The target is UPF0225 protein BIY45_12090 from Pseudomonadota: MSPSDPCPCGLPHPYAACCGRFHAGEAAPDAEALMRSRYSAYVKQLPEYLLASWHPDTRPETLSLDEPAGQRTRWLGLTVHEHSKGDPDHAQVRFTARYRIGGGSAVKMQEHSRFVRLDGRWFYLDAFP

The starting binder is an antibody Fv, with VH and VL each numbered sequentially: VH: QVQLQESGAGLVKPSETLSLTCGVAGGSISYNVWSWIRQPPGKGLEWIGEIDYEGITNYNPSLKSRVTISVDTSKSQFSLKLSSVTAADTAVYYCARIQIIYGSRRTLRYWGQGTLVTVSS VL: DIQMTQSPSILSASVGDRVTITCRASQSIGLALAWYQQKPGKAPTLVIYDAFFLLSGVPSRFSGTESGTEFTLTISSLQPDDFATYYCQQSNSGPYTFGQGTKLEIK

Structure prediction before any mutation:
Amino acid sequence: MSPSDPCPCGLPHPYAACCGRFHAGEAAPDAEALMRSRYSAYVKQLPEYLLASWHPDTRPETLSLDEPAGQRTRWLGLTVHEHSKGDPDHAQVRFTARYRIGGGSAVKMQEHSRFVRLDGRWFYLDAFP
Amino acid sequence: QVQLQESGAGLVKPSETLSLTCGVAGGSISYNVWSWIRQPPGKGLEWIGEIDYEGITNYNPSLKSRVTISVDTSKSQFSLKLSSVTAADTAVYYCARIQIIYGSRRTLRYWGQGTLVTVSS
Amino acid sequence: DIQMTQSPSILSASVGDRVTITCRASQSIGLALAWYQQKPGKAPTLVIYDAFFLLSGVPSRFSGTESGTEFTLTISSLQPDDFATYYCQQSNSGPYTFGQGTKLEIK
């Protein structure tokens, strides 16, 4: 995928002018921007970005996005439903991601994610059950 | 690397309260979701419940009236209390940490070694 | 509650065999299924998450599949280290139930 392609996150911008900025090192301005950038990182298979944007206390030690042959994930879209804040350093995002595995049917993944800001930078914590 | 270790009395009398503590080392307890699982001898695994860093609990309905899970961040510990025990509560009890690897899906990535608790008169 | 049914309960096999263990959910769980391996006297260890992703360090002879509510764990060429009890667990909705287990034994 080229930098001029539409951003996977669904905003009407080229990748390079959207999530590509955050993947290149720019800090996401809020939790929604971070969440969109993390979705785009799954689409573009950027595990280093996913680990770097993950809170140190909750992140896995290693992350592989490698997929078995014939079981590749095709991301179909992202819908953000809600972005809410409790205080300046905590936020939540509720969203649906759609995808399919191999030749299977489309699957909806619904998540209510929690985020925290440390020293001016947003990190992914986890999701509500 | 996070490490989990169960501790508590290995023998509990019927009608009393089973009380276990899980010590957490090699990682922060301030964030994350913490879980208890048990396994009666020779039988399968049963999820007991979990607690998150905000203190929100989720319990197996079959045990909900008797179970309390709590967290103590100052001691890097979380605990299980199961009241009014019977012989049916004899099991190996495991503590675990949930890891979210892909979306909101929950896996029990890190487990303690387990501790046998026997309920007998 | 979502019931997870494993089959078979006991599977006898030899080193080098290909084996398949099945887990069926009583209702849709999407891909929210994990497989655990447990050896006697030890805690379970995670093998597969999200139905088909191997945890880092798990040998490639392990694989998982999904078809609707039916999930499989396959070991393509059994090694001595693979004889253990295997459990599936759903994480779609609480309570996060396990299957009853499949004991994989040496024939």

All structures and binding effects here are computed predictions, not measurements.

With VH Y31W, the binder's predicted hold on the target loosens sharply. In the starting design, Tyr31 of CDR-H1 rests against the target's His55 and Leu125. With tryptophan there, the complex can no longer be modelled reliably, perhaps because the larger ring does not fit. The starting design remains the template, the best design so far and the base for each new swap.

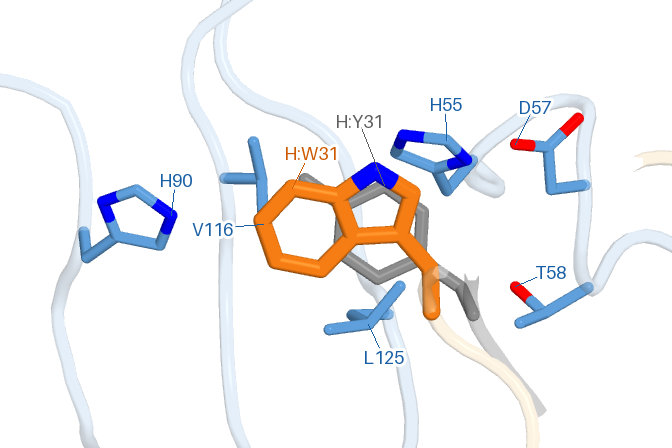
VH Y31W, with the old side chain in gray, the new one in orange and target residues including His55 and Leu125 in blue. Only one of the repeated predictions is pictured each time, with dashes for its possible hydrogen bonds; the text goes by what most predictions agree on, which may be fewer bonds.

VH Y31F is predicted to weaken binding greatly. Phenylalanine keeps the ring and drops only the hydroxyl, yet it too leaves the binder's placement uncertain. Together, the two rounds suggest that this spot needs both the size of tyrosine and its polar tip.

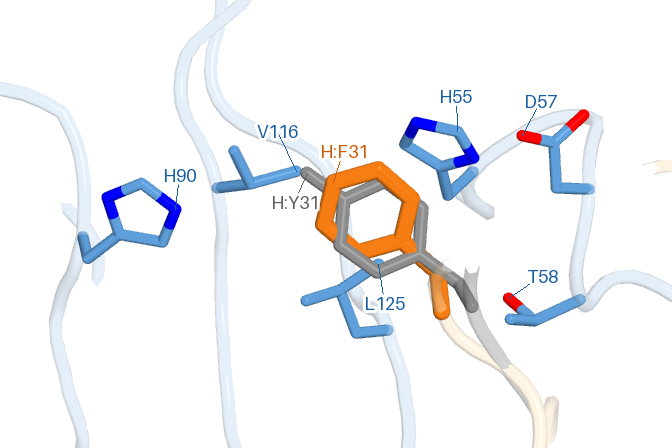
VH Y31F laid onto the template's pose, near target His55, Asp57, Thr58 and Leu125.

Should VH R106V be adopted, the target is expected to be held far more weakly. Arg106 in CDR-H3 lies against Pro129 at the end of the target chain, whereas the valine variant finds no convincing pose. A short, branched side chain may lack the reach, or may alter the loop's shape.

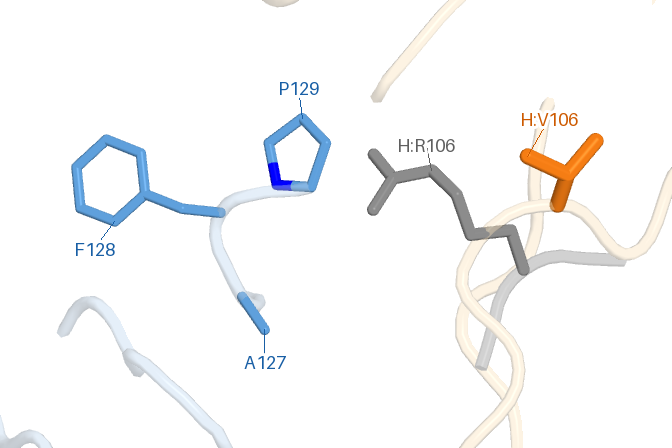
VH R106V laid onto the template's pose, beside target Ala127, Phe128 and Pro129.

The computed effect of VH Q99L on affinity is strongly detrimental. Gln99 in CDR-H3 hydrogen-bonds to the backbone of target Thr58 and leans on target Pro60. Leucine is similar in size but has no polar group, so losing that bond is a plausible reason why the variant has no dependable binding mode.

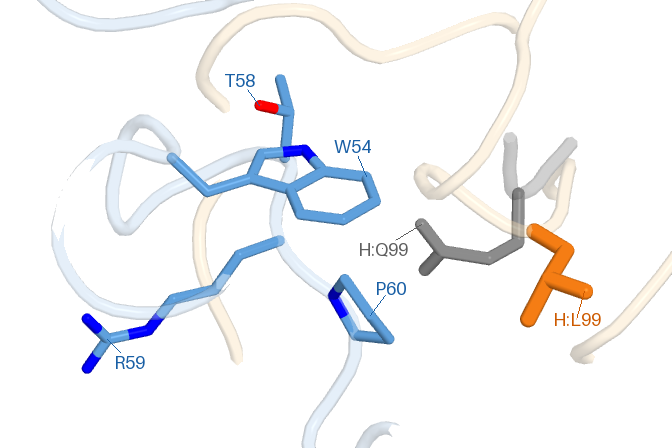
VH Q99L laid onto the template's pose, with target Trp54, Thr58, Arg59 and Pro60.

With VH S104H, the modelled hold on the target is essentially unchanged. Serine at this CDR-H3 position touches target Glu111, while histidine meets target Met109 instead. One contact seems to be traded for another of similar worth, and the template keeps its serine.

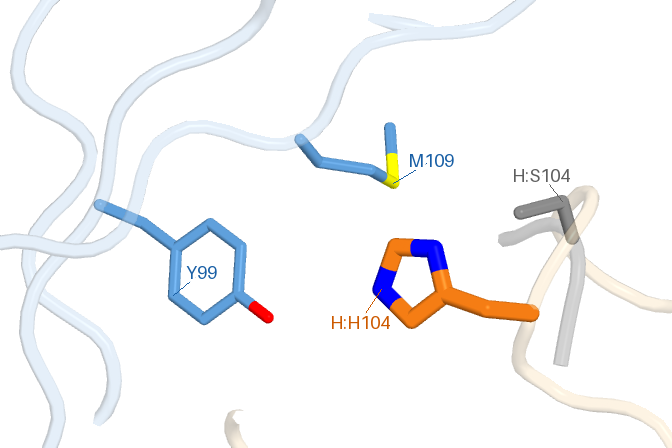
VH S104H with the template laid onto the new pose, near target Tyr99 and Met109.

VH D52R severely weakens predicted binding. Asp52 in CDR-H2 forms a salt bridge with target Arg114, as does its neighbour VH Glu54. Reversing the charge probably turns attraction into repulsion, and no trustworthy complex emerges.

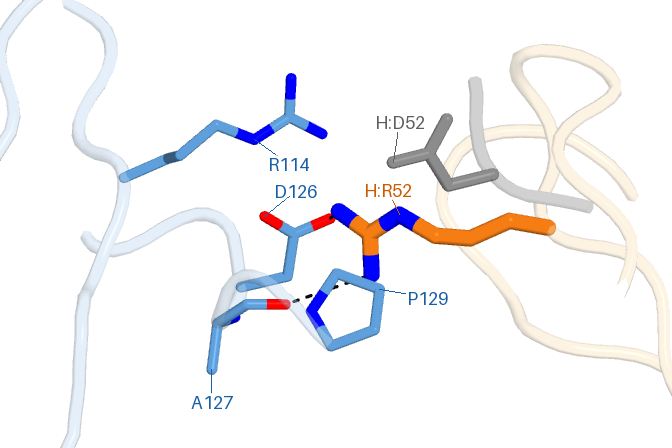
VH D52R with target Arg114, Asp126, Ala127 and Pro129.

Should VH R105V be adopted, the prediction is a much weaker grip. Arg105 in CDR-H3 only grazes target Met109, so its contacts do not explain why the valine variant cannot be placed with confidence. An effect on the loop's conformation is one possibility.

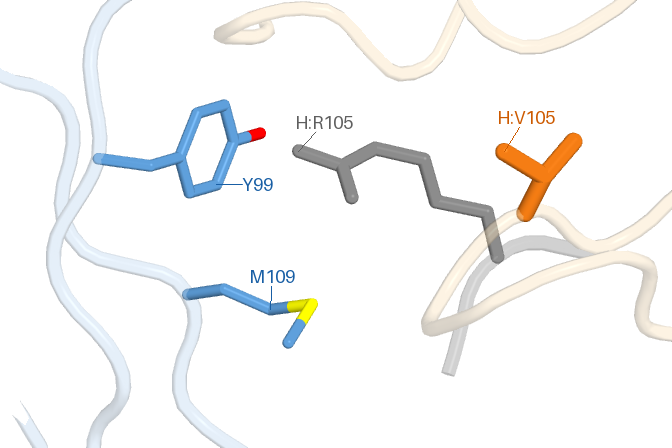
VH R105V laid onto the template's pose, near target Tyr99 and Met109.

For VH G103N, no real effect on affinity is expected. Gly103 in CDR-H3 just brushes target Met109, and asparagine adds only faint contact with target Tyr42 and Glu111. There appears to be room for a side chain but little for this one to gain, so the starting design is still the template.

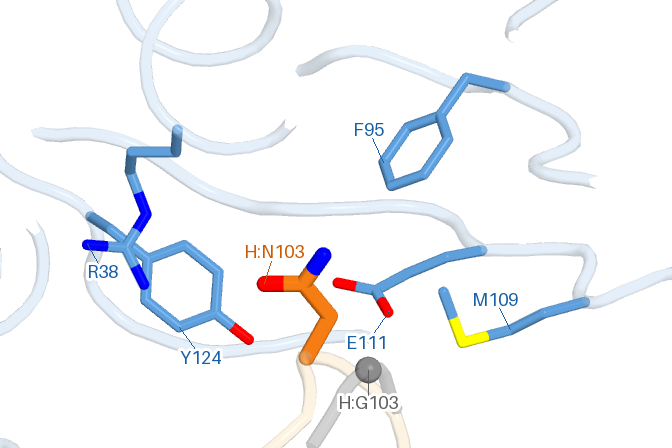
VH G103N among target Arg38, Phe95, Met109, Glu111 and Tyr124.

With VH Y53F, the predicted hold on the target tightens. This CDR-H2 ring sits against target Arg114 and Leu125 both before and after the swap, so the contacts alone do not account for the gain. A plain ring may suit the leucine and the arginine's hydrocarbon stem better, having no hydroxyl to strip of water. VH Y53F enters the template.

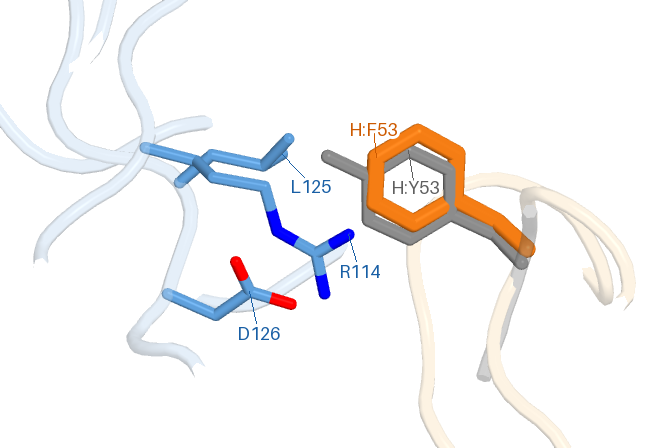
VH Y53F beside target Arg114, Leu125 and Asp126.

VL G94Y weakens computed binding to the target. Gly94 in CDR-L3 makes no lasting contact, and tyrosine reaches target Pro129, but other parts of the interface shift. VH Phe53 leaves target Leu125 for Asp126 and Phe128, and the backbone of VH Gln1 gains a hydrogen bond to target Glu61.

Meanwhile, VH Ser28 loses its hydrogen bond to target Asp57, and VH Asp52 loses its salt bridge to target Arg114. The losses seem to outweigh the gains, and the template stays as it is.

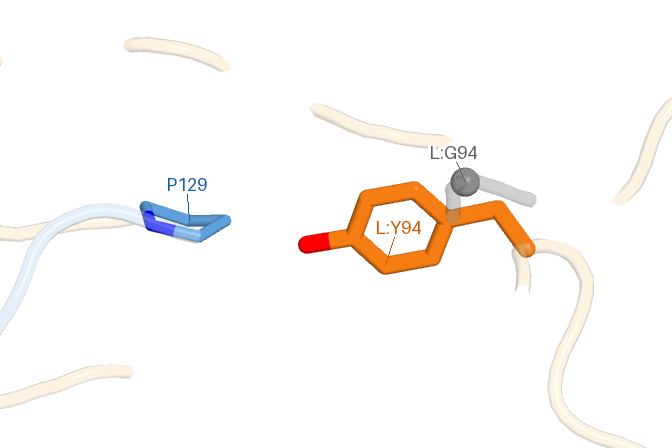
VL G94Y beside target Pro129.

Should VL F53R be adopted, the target is predicted to be held far more tightly. In the template, this CDR-L2 phenylalanine rests on target Pro68 and Ile101. Arginine instead forms a salt bridge with target Glu67 and hydrogen-bonds to the backbone of target Ser64 and Asp66. A long, positive hydrogen-bond donor is a natural match for this acidic loop, which likely explains the improvement. VL F53R joins VH Y53F in the template.

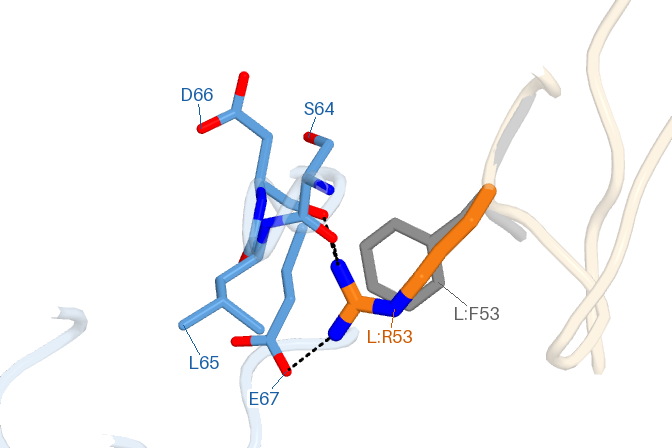
VL F53R with the previous template laid onto the new pose, along target Ser64, Leu65, Asp66 and Glu67.

The expected effect of VH R97Y on affinity is heavily detrimental. Arg97, at the base of CDR-H3, makes only glancing contact with target Asp57, yet the tyrosine variant has no well-defined pose. That contact is too slight to explain the result, though the arginine may support the loop or offer a useful charge near the aspartate.

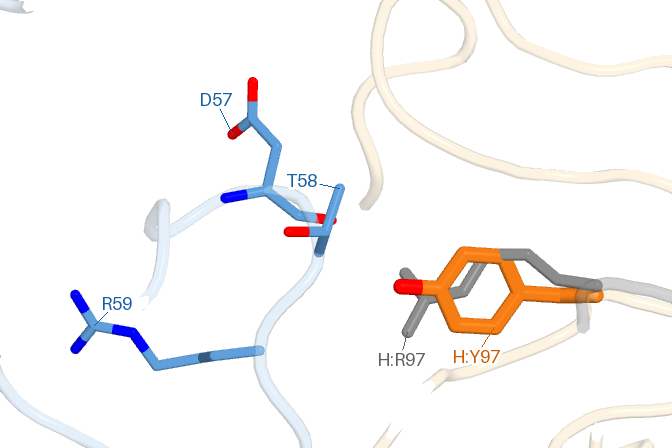
VH R97Y laid onto the template's pose, near target Asp57, Thr58 and Arg59.

With VL F52K, the modelled hold loosens greatly. Phe52 in CDR-L2 lies against target Pro68 and Gln71, while lysine finds no stable partner. Elsewhere, VH Tyr102 picks up target Trp75, but VH Tyr110 loses a hydrogen bond to target Glu61. Although a positive charge helps next door, this position seems to need the broad surface of a ring, and the template keeps it.

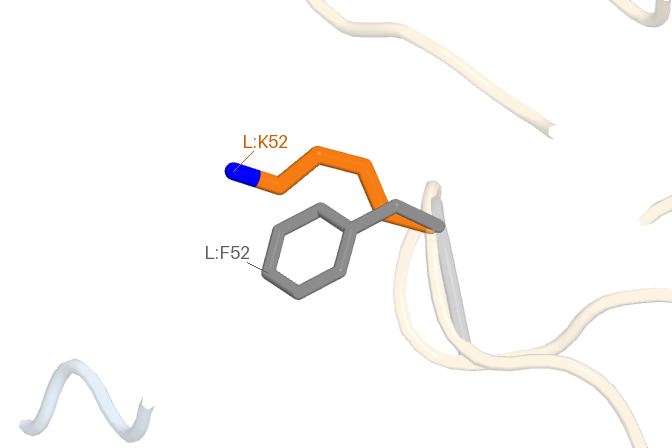
VL F52K with the template laid onto the new pose and no target residue close enough to be drawn.

VH F53I is predicted to weaken binding by a wide margin. Isoleucine still touches target Arg114 but gives up target Leu125, which both phenylalanine and tyrosine can reach. Being hydrophobic is apparently not enough without the ring's length and flat face, so phenylalanine stays.

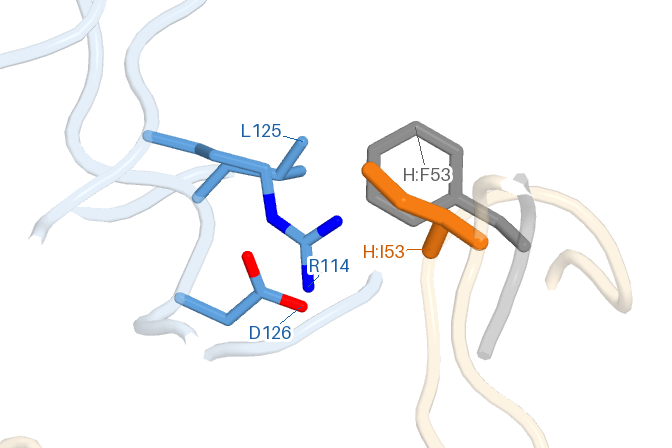
VH F53I beside target Arg114, Leu125 and Asp126.

Should VL G94Y be adopted on the present template, the target is expected to be held more tightly. Tyrosine again reaches target Pro129 where glycine has no steady partner, but this time the bonds from VH Ser28 and VH Asp52 survive. VH Ile100 gains contact with target Ala127, and VH Arg106 hydrogen-bonds to that residue's backbone. The apparent costs are that VH Arg106 comes close to the like-charged target Arg114 and that VH Arg105 loses a hydrogen bond to target Tyr99.

The swap is kept. Its two rounds differ only by VL F53R, so the predicted value of a swap can depend on a change in another loop.

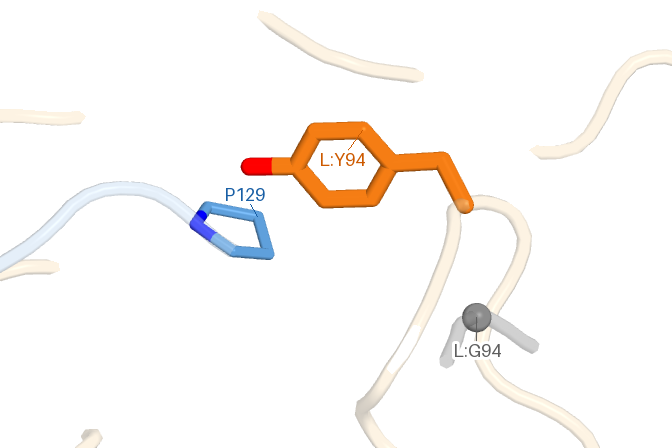
VL G94Y next to target Pro129.

The best design overall carries VH Y53F + VL F53R + VL G94Y and is predicted to bind far better than the start, with a confidently modelled interface: VH: QVQLQESGAGLVKPSETLSLTCGVAGGSISYNVWSWIRQPPGKGLEWIGEIDFEGITNYNPSLKSRVTISVDTSKSQFSLKLSSVTAADTAVYYCARIQIIYGSRRTLRYWGQGTLVTVSS VL: DIQMTQSPSILSASVGDRVTITCRASQSIGLALAWYQQKPGKAPTLVIYDAFRLLSGVPSRFSGTESGTEFTLTISSLQPDDFATYYCQQSNSYPYTFGQGTKLEIK

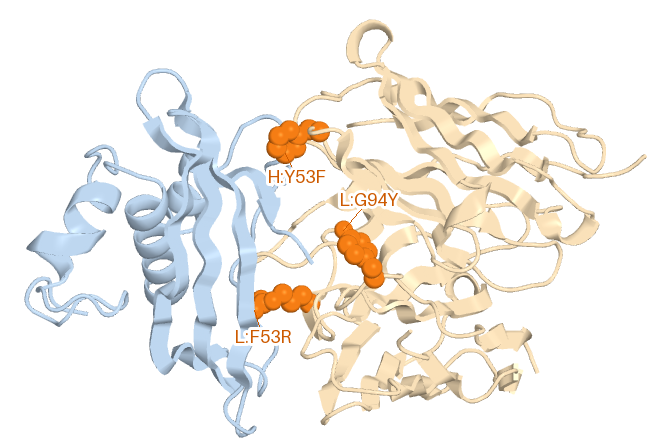
The whole final complex, with the target in pale blue, the binder in pale orange and the side chains that differ from the start as orange spheres.

Against this target, the predictions favor a binder that meets target Arg114 with acidic side chains at VH 52 and 54, and covers target Leu125 with aromatic rings: tyrosine at VH 31 and, preferably, phenylalanine at VH 53. Target Asp57 and Thr58 take hydrogen bonds from VH Ser28, Asn32 and Gln99. The acidic loop around target Glu67 is best served by arginine at VL 53, with phenylalanine beside it at VL 52. Once that arginine is present, tyrosine at VL 94 is favored against target Pro129.

The predictions argue against reversing the charge at VH 52, replacing VH Tyr31 even with another aromatic, making VH 99 nonpolar, or giving up the rings at VH 53 and VL 52. They also favor keeping VH Arg97, Arg105 and Arg106, even where direct contact looks sparse. VH 103 and 104 tolerate the swaps tried, with no predicted gain.